Side-chain preferences of a nanobody against a YchJ-like domain

The target is a bacterial YchJ-like middle NTF2-like domain-containing protein, or one domain of it: MNCPCDSGRVYAKCCGPFHQGLAAETAEQLMRSRYSAFVLNLYDYLMKTWHTSTRPVSLADEEPVRWLGLKVKNTQSDLLHAEVEFIARYKIAGKAWKLHEKSCFVFEDNSWYYVDGDILES

The starting binder is a nanobody: QLQLVESGGGLVQAGGSLRLSCTASGSTHLLGWFRQGPGKEREFVAYINRSGSTTYYADSVKGRFTISRDNAKNTLYLQMNSLKSEDTAVYYCAAEPRGFGGGPVWGKGTRVTVSS

Predicted complex (target, then binder):
């Protein structure tokens, strides 16, 4: 199947390896793998890759949404920190919505983690 | 942990008014108002962007409901006028998905019952 992250690659050669335990090498890889995890309801993967300083207690009270697509707009990175700007589209209650976020990531203990982000209006 | 608390619901006669509030316990981007009537799916009611410059309403409430926000209090409001029995529902506010791709964070809801 095509990877949910809209990279143009098949899942088995894109986000699949990260869901099977391979550590993401870049923040963009992590961000795409987290998007795919939300599409596939891989909540353990989402919790595992969420930095402890901002990790929610659980994802149990969140209703899943129908994800419609992802576009990565920009990335900036150094050795320990990264930002990934993206637009993700989703559908709830019969209406389409847009999430435009500039997400922040940190590299700790040989792994990238999602921290939080700024919601942008466009 | 983020929590959304709705308030202001109650029993009101048709033609009456209510004002709902939704306050978030932490920093978040409040999305808008939704509702779920008896035996129905949850439906969109009203949206307002972060600055308050853009609003959007479901056709069924246009002209009767007004959404607003107070960013200093991290609160959304829904002024509901000219209420109809069809507006009877549990009303929910939602925060925009964060942490990439999760569903919106929902409150527990506040019940509005419109009697004829």
């Amino acid at each position: 199947m095509n990877c949910p992250c809209d990279s143009g690659r098949v899942y088995a050669k894109c986000c699949g390896p990260f869901h099977q335990g391979l550590a993401a090498e870049t923040a963009e890889q992590l961000m795409r793998s987290r998007y795919s995890a939300f599409v596939l309801n891989l909540y353990d993967y989402l919790m595992k890759t969420w930095h402890t300083s901002t990790r929610p207690v659980s994802l149990a009270d969140e209703e899943p949404v129908r994800w419609l697509g992802l576009k990565v707009k920009n990335t900036q990175s150094d050795l320990l920190h990264a930002e990934v700007e993206f637009i993700a589209r989703y559908k709830i209650a019969g209406k389409a919505w847009k999430l435009h976020e500039k997400s922040c990531f940190v590299f700790e203990d040989n792994s990238w983690y999602y921290v939080d982000g700024d919601i942008l209006e466009s | 942990q983020l929590q959304l608390v709705e308030s202001g619901g109650g029993l009101v006669q048709a033609g009456g008014s209510l004002r709902l509030s939704c306050t978030a316990s932490g920093s978040t981007h409040l999305l808008g108002w939704f509702r779920q009537g008896p035996g129905k799916e949850r439906e969109f009611v009203a949206y307002i962007n972060r600055s308050g410059s853009t609003t959007y309403y479901a056709d069924s409430v246009k002209g009767r409901f007004t959404i607003s926000r107070d960013n200093a209090k991290n609160t959304l409001y829904l002024q509901m006028n000219s209420l109809k029995s069809e507006d009877t529902a549990v009303y929910y506010c939602a925060a925009e998905p964060r942490g990439f791709g999760g569903g919106p964070v929902w409150g527990k809801g506040t019940r509005v019952t419109v009697s004829s």

The site combines a strand surface rich in nonpolar side chains (target Trp67, Phe86, Tyr90, Ile92, Trp97 and Ile119), a helix bearing Arg34 and Phe38, and an acidic loop bearing Glu62 and Glu63. The nanobody meets it with its third hypervariable loop, CDR3, and nearby framework residues. Numbering runs sequentially along each chain and follows no antibody scheme. All structures and effects here are predicted, and none rests on measurement.

Each mutant is compared with the parent sequence, the best design up to that point. Substituted residues always belong to the binder, and the partners they touch to the target.

The first mutant combines Glu96→Leu and Pro104→Ser. Glu96 rests against target Leu99 and Ile119, and Pro104 against Val65 and Ile92. Once both substitutions are made, the predicted interaction is strengthened. Leu96 lies on target Trp97, while Ser104 hydrogen-bonds to the backbone of Glu63 through both its main chain and its hydroxyl. Removing a charge from nonpolar surroundings may help, as may the added hydrogen bonding. Both are carried forward.

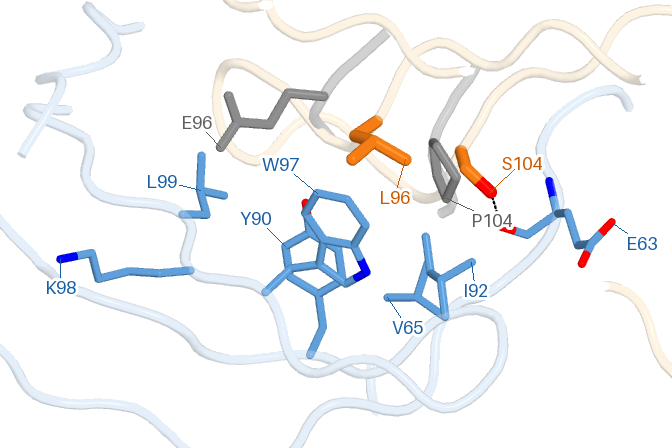
Glu96→Leu and Pro104→Ser, old side chains gray and new ones orange, with target Glu63, Val65, Ile92 and Trp97 in blue. These views use one predicted model apiece and draw its polar contacts as dashes; the text counts only contacts that most of the models share.

Arg98→Tyr and Ser104→Arg replace a residue lying on target Ile119 and the serine bonded to Glu63. With this pair, the modelled association seems to deteriorate. Tyr98 still meets Ile119, but Arg104 only grazes the acidic loop, the binder shifts, and its Phe34 leaves target Ile92, Ala93 and Trp97. Losing the serine's anchorage is a plausible cause.

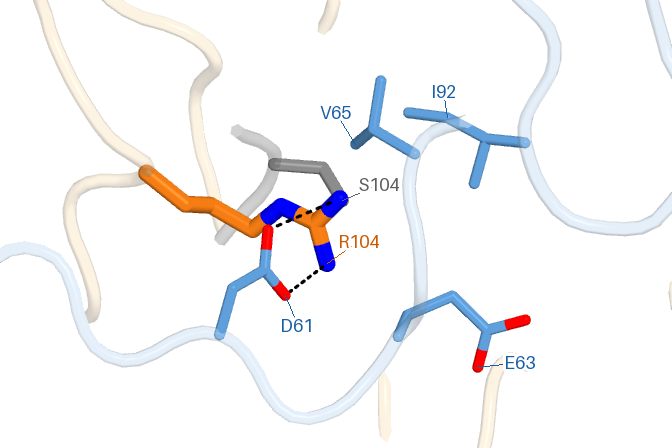
Ser104→Arg beside target Asp61, Glu63, Val65 and Ile92.

Gly99→Leu and Gly102→Tyr enlarge a glycine whose backbone bonds to target Glu101 and Tyr114, and another that skirts Phe38, Glu62 and Trp67. The prediction is a regression from the parent sequence. Leu99 reaches target Tyr35, Trp67 and Phe86 in place of those bonds, and Tyr102 finds little to touch. The new packing apparently fails to repay the lost bonding and flexibility.

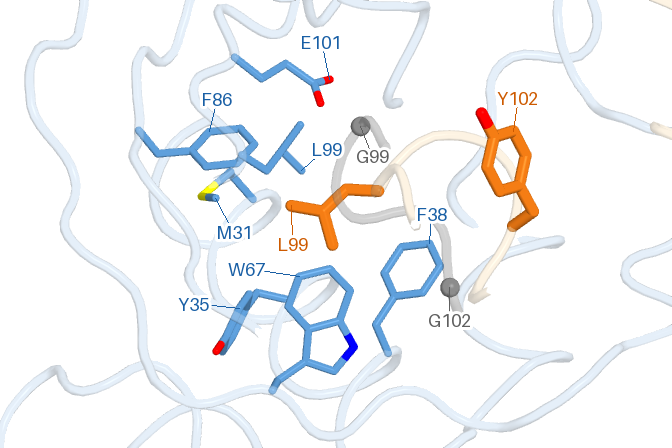
Gly99→Leu and Gly102→Tyr near target Phe38, Trp67 and Phe86, with the old binder overlaid on the new pose.

His29→Arg and Phe100→Ile alter a contact with target Ile119 and another with the aromatic cluster of Tyr35, Phe38, Trp67 and Phe86. The computed outcome is a gain in binding. Arg29 forms a salt bridge with target Glu62. Ile100 fits against Met31, Arg34, Tyr35 and Phe86, its backbone bonding to Arg34, although binder Gly99 loses its bond to Tyr114. Either charge pairing or the smaller side chain could be responsible, and both enter the parent sequence.

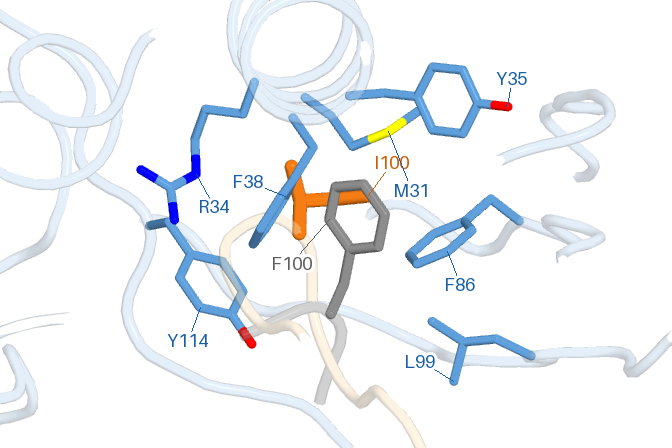
Phe100→Ile among target Met31, Arg34, Tyr35 and Phe86.

Ile100→Thr and Gly101→Ser change that packed isoleucine and a glycine loosely surrounded by target residues including Phe38, Trp50 and Glu62. The expectation is that the pair strengthens binding. Both new residues touch the target only lightly, so their contacts do not explain the gain. The loop may settle differently, since binder Gly102 gains a backbone bond to Trp67 as Gly103 loses one to Glu62. This mutant becomes the parent sequence.

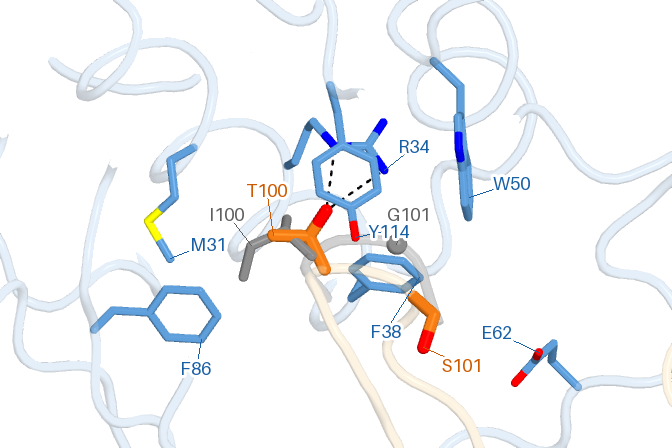
Ile100→Thr and Gly101→Ser near target Arg34, Phe38, Trp50 and Tyr114.

Ser101→Gly and Gly103→Leu affect light contacts, the serine's with target Phe38, Trp50 and Glu62, and the glycine's with Glu62, Glu63 and Val65. Once they are made, the predicted interaction is severely undermined, and no reliable bound arrangement emerges. Earlier parents tolerate Gly101, which casts suspicion on the leucine.

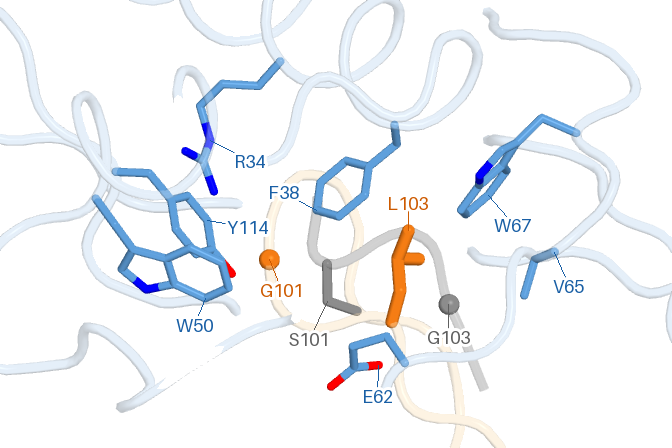
Ser101→Gly and Gly103→Leu near target Phe38, Trp50, Glu62 and Val65.

Leu96→Phe enlarges the residue on target Trp97, and Thr100→Ile replaces one that brushes Arg34, Phe38, Glu101 and Tyr114. With these, the modelled association seems to deteriorate sharply. The binder cannot be placed with confidence, so crowding of CDR3 is only a conjecture.

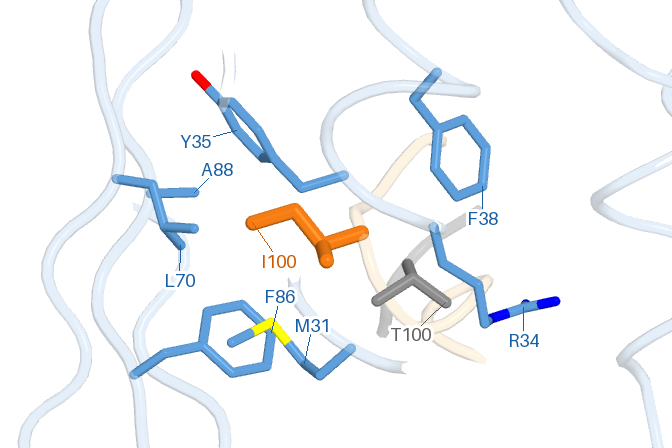
Thr100→Ile among target Met31, Arg34, Phe38 and Phe86.

Leu30→Phe and Pro97→Glu exchange a leucine on target Ile119 and a proline nestled among Val65, Trp67, Tyr90 and Ile92. This mutant registers as a large predicted regression, with no dependable geometry. A carboxylate probably suits the proline's nonpolar niche poorly.

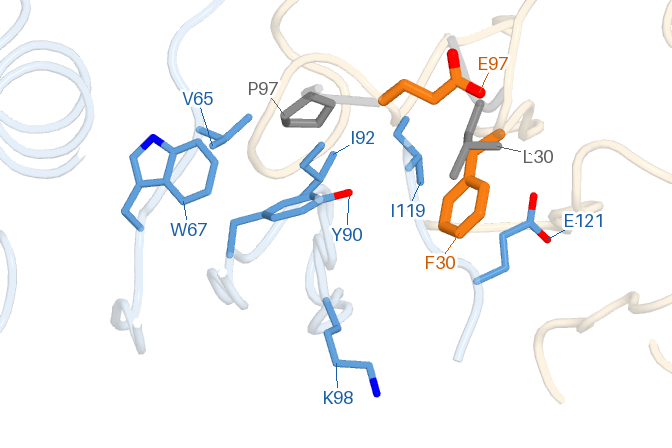
Leu30→Phe and Pro97→Glu overlaid on the earlier pose, with target Trp67, Tyr90 and Ile119.

Arg50→Tyr and Pro97→Ile change an arginine at the fringe of target Ile119 and Glu121, together with the same proline. The computed outcome is a heavy loss of binding, and the complex is left undefined. Isoleucine is nonpolar too, so the proline ring's shape or rigidity may matter, though the tyrosine could share the blame.

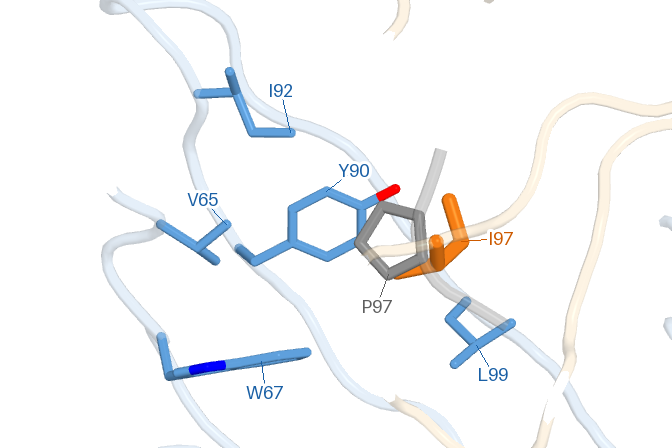
Pro97→Ile among target Val65, Trp67, Tyr90 and Ile92.

Ser101→Arg and Val105→Leu both involve target Glu62, which the serine skims and the valine presses against. The pair is expected to weaken binding greatly. No trustworthy placement is found to explain this, although both larger side chains may lack room.

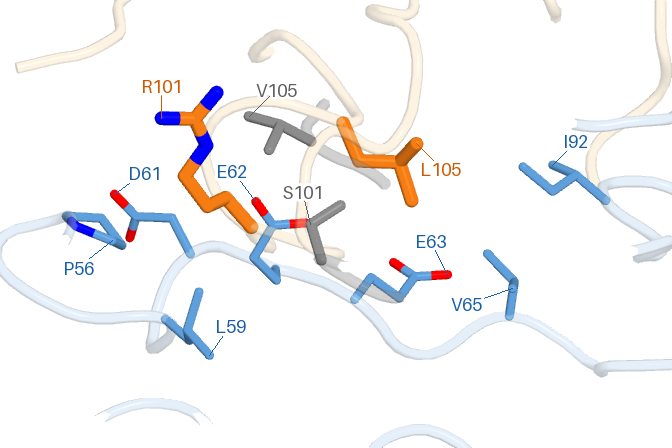
Ser101→Arg and Val105→Leu overlaid on the earlier pose, with target Leu59, Glu62 and Glu63.

Arg98→Asn accompanies Gly103→Leu. Arg98 now pairs with target Asp116, bonds to the Gly117 backbone and lies on Ile119, while Gly103 borders the acidic loop. Once both are replaced, the predicted interaction is undermined. Asn98 retains only Ile119. Leu103 spreads over target Phe38, Tyr43 and the acidic loop, and binder Thr100 bonds to Tyr114, but Gly102 loses its bond to Trp67. The lost polar contacts seem to outweigh the additions.

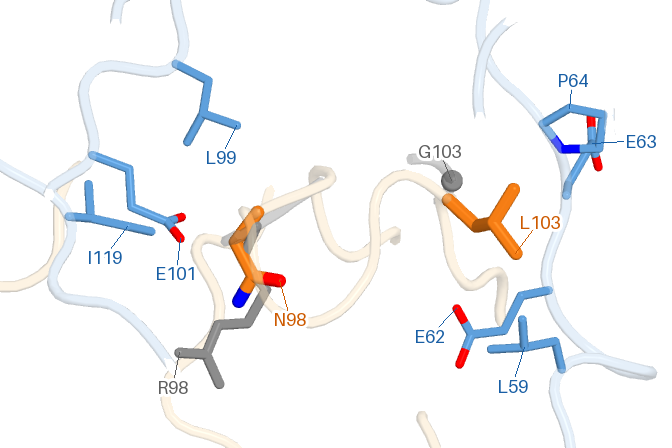
Arg98→Asn and Gly103→Leu with target Leu59, Glu62, Pro64 and Ile119.

Gly99→Tyr and Ser101→Phe put rings in place of the glycine bonded to target Glu101 and the serine near Phe38. With them, the modelled association seems to worsen. Tyr99 meets target Trp50 and Tyr114 and bonds to Glu62, while Phe101 enters the aromatic cluster. The binder shifts, however, losing its Arg29 salt bridge and its Leu96 contact with Trp97. Housing the rings apparently displaces better contacts.

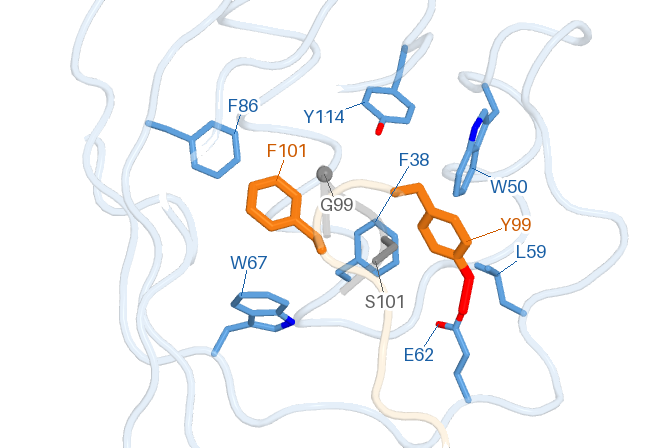
Gly99→Tyr and Ser101→Phe among target Phe38, Trp50, Glu62 and Trp67.

Leu96→Phe and Gly103→Leu add bulk on target Trp97 and beside the acidic loop. The prediction is a steep regression from the parent sequence. Phe96 touches target Tyr90 and Trp97, and Leu103 touches Phe38, Glu62 and Pro64. Meanwhile the binder loses the Arg29 salt bridge, the Gly102 hydrogen bond and the Phe44 contact with Lys95, suggesting that the bulk disturbs its seating.

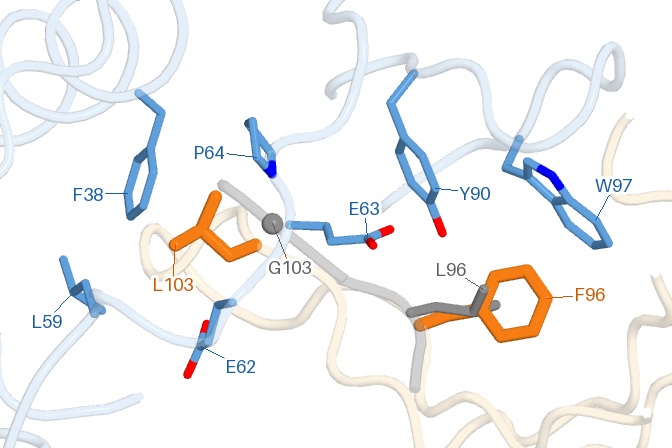
Leu96→Phe and Gly103→Leu with target Phe38, Glu62, Tyr90 and Trp97.

Thr100→Phe and Ser101→Gly return two residues in light contact with target Phe38 to their starting identities. The computed outcome is a loss of binding. Phe100 sits against target Met31, Arg34, Tyr35, Phe38 and Phe86, but binder Gly102 releases Trp67 as Gly103 regains Glu62. This reverses the earlier exchange and suggests that the loop's path matters more than filling the cluster.

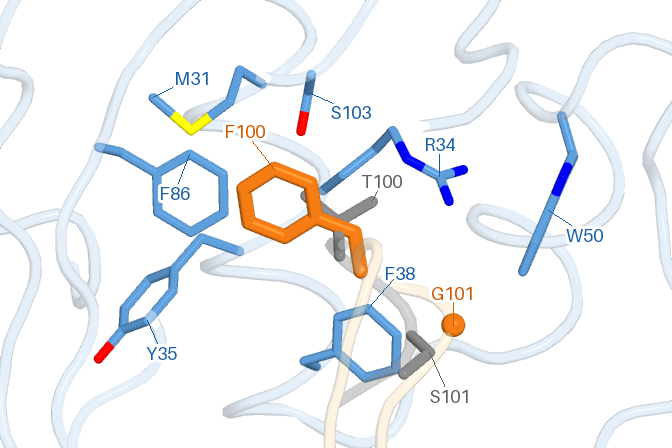
Thr100→Phe and Ser101→Gly among target Arg34, Phe38, Trp50 and Phe86.

Ser101→Pro and Ser104→Pro replace the serine near target Trp50 and the one bonded to Glu63. The expectation is much weaker binding, and the binder's position is uncertain. Proline lacks both the hydroxyl and the amide hydrogen of serine, and a pair of them may also overconstrain the loop.

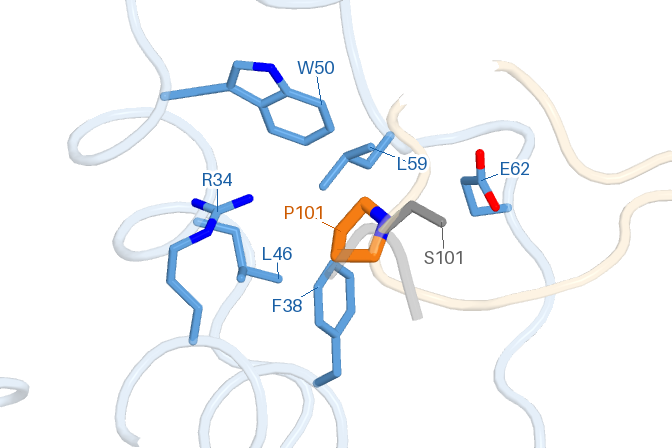
Ser101→Pro overlaid on the earlier pose, with target Phe38, Trp50 and Glu62.

Pro97→Gln and Ser104→Tyr alter the contacts with the target's Tyr90 niche and Glu63 backbone. Once they are made, the predicted interaction is badly undermined, leaving no credible model of the complex. Both ends of CDR3 probably lose their footing together.

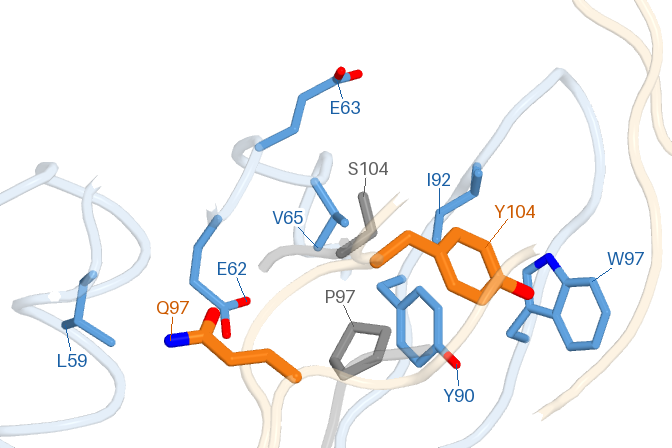
Pro97→Gln and Ser104→Tyr overlaid on the earlier pose, with target Glu63, Val65, Tyr90 and Ile92.

Arg98→Pro and Thr100→Phe replace the partner of target Asp116 and the threonine near Arg34. With this combination, the modelled association seems to deteriorate greatly. Phe100 occupies the aromatic cluster, but Pro98 makes no lasting contact, binder Pro97 leaves Val65 and Trp67, and the Arg29 salt bridge breaks. Aromatic packing again seems insufficient compensation.

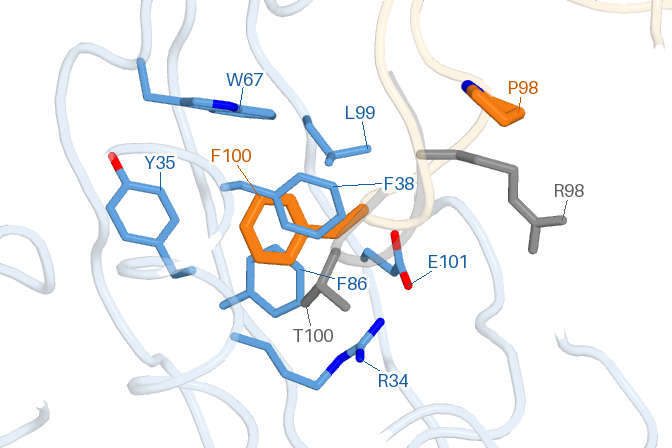
Arg98→Pro and Thr100→Phe with target Tyr35, Phe38, Trp67 and Phe86.

Thr100→Ile and Gly103→Leu enlarge residues that lightly touch target Tyr114 and the acidic loop, respectively. This mutant registers as a large predicted regression. The Ile100 backbone bonds to Tyr114, and Leu103 meets Phe38, Leu59, Glu62 and Pro64. Binder Arg29 loses Glu62, Pro97 loses Trp67, and Arg98 loses Gly117, perhaps because the leucine wedges CDR3 out of position.

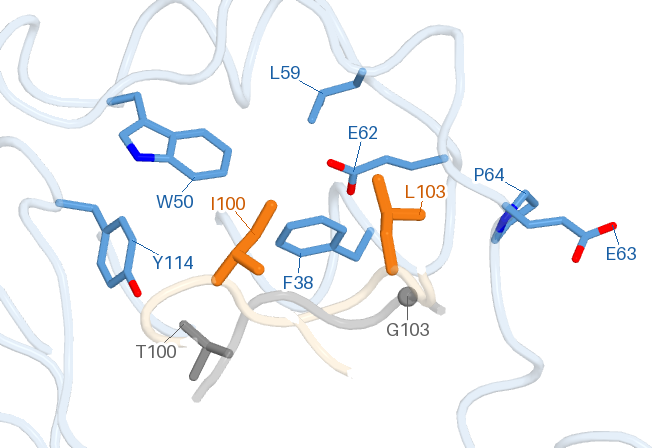
Thr100→Ile and Gly103→Leu near target Phe38, Glu62 and Tyr114, with the old binder overlaid on the new pose.

The best design overall is the fifth mutant, which ranks far above the start in predicted binding and carries His29→Arg, Glu96→Leu, Phe100→Thr, Gly101→Ser and Pro104→Ser: QLQLVESGGGLVQAGGSLRLSCTASGSTRLLGWFRQGPGKEREFVAYINRSGSTTYYADSVKGRFTISRDNAKNTLYLQMNSLKSEDTAVYYCAALPRGTSGGSVWGKGTRVTVSS

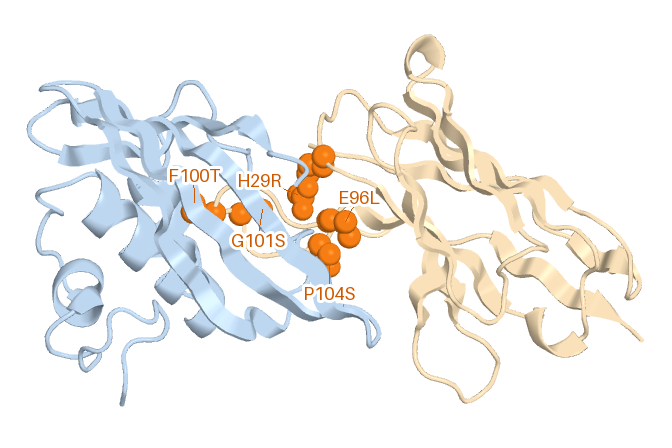
The final complex, target pale blue and binder pale orange, with side chains that differ from the start as orange spheres.

The predictions favor a binder that covers the target's strands with nonpolar side chains: Leu96, Phe34, Phe44 and Tyr47 around target Trp97, Leu30 on Ile119, and Pro97 among Val65, Trp67, Tyr90 and Ile92. Around this core they favor arginines at binder positions 29, 42 and 98, paired with target Glu62, Glu63 and Asp116. The rest of the contact loop does best with small residues, with Gly99, Gly102 and Ser104 hydrogen-bonding to target Glu101, Trp67 and Glu63, and Thr100, Ser101 and Gly103 touching only lightly.

Because the substitutions come in pairs, individual contributions remain inferences. Even so, the predictions consistently disfavor mutants that replace binder Pro97, Arg98 or Ser104, put phenylalanine at 96, or add bulk from 99 to 103, where extra packing repeatedly comes at the expense of hydrogen bonds and salt bridges.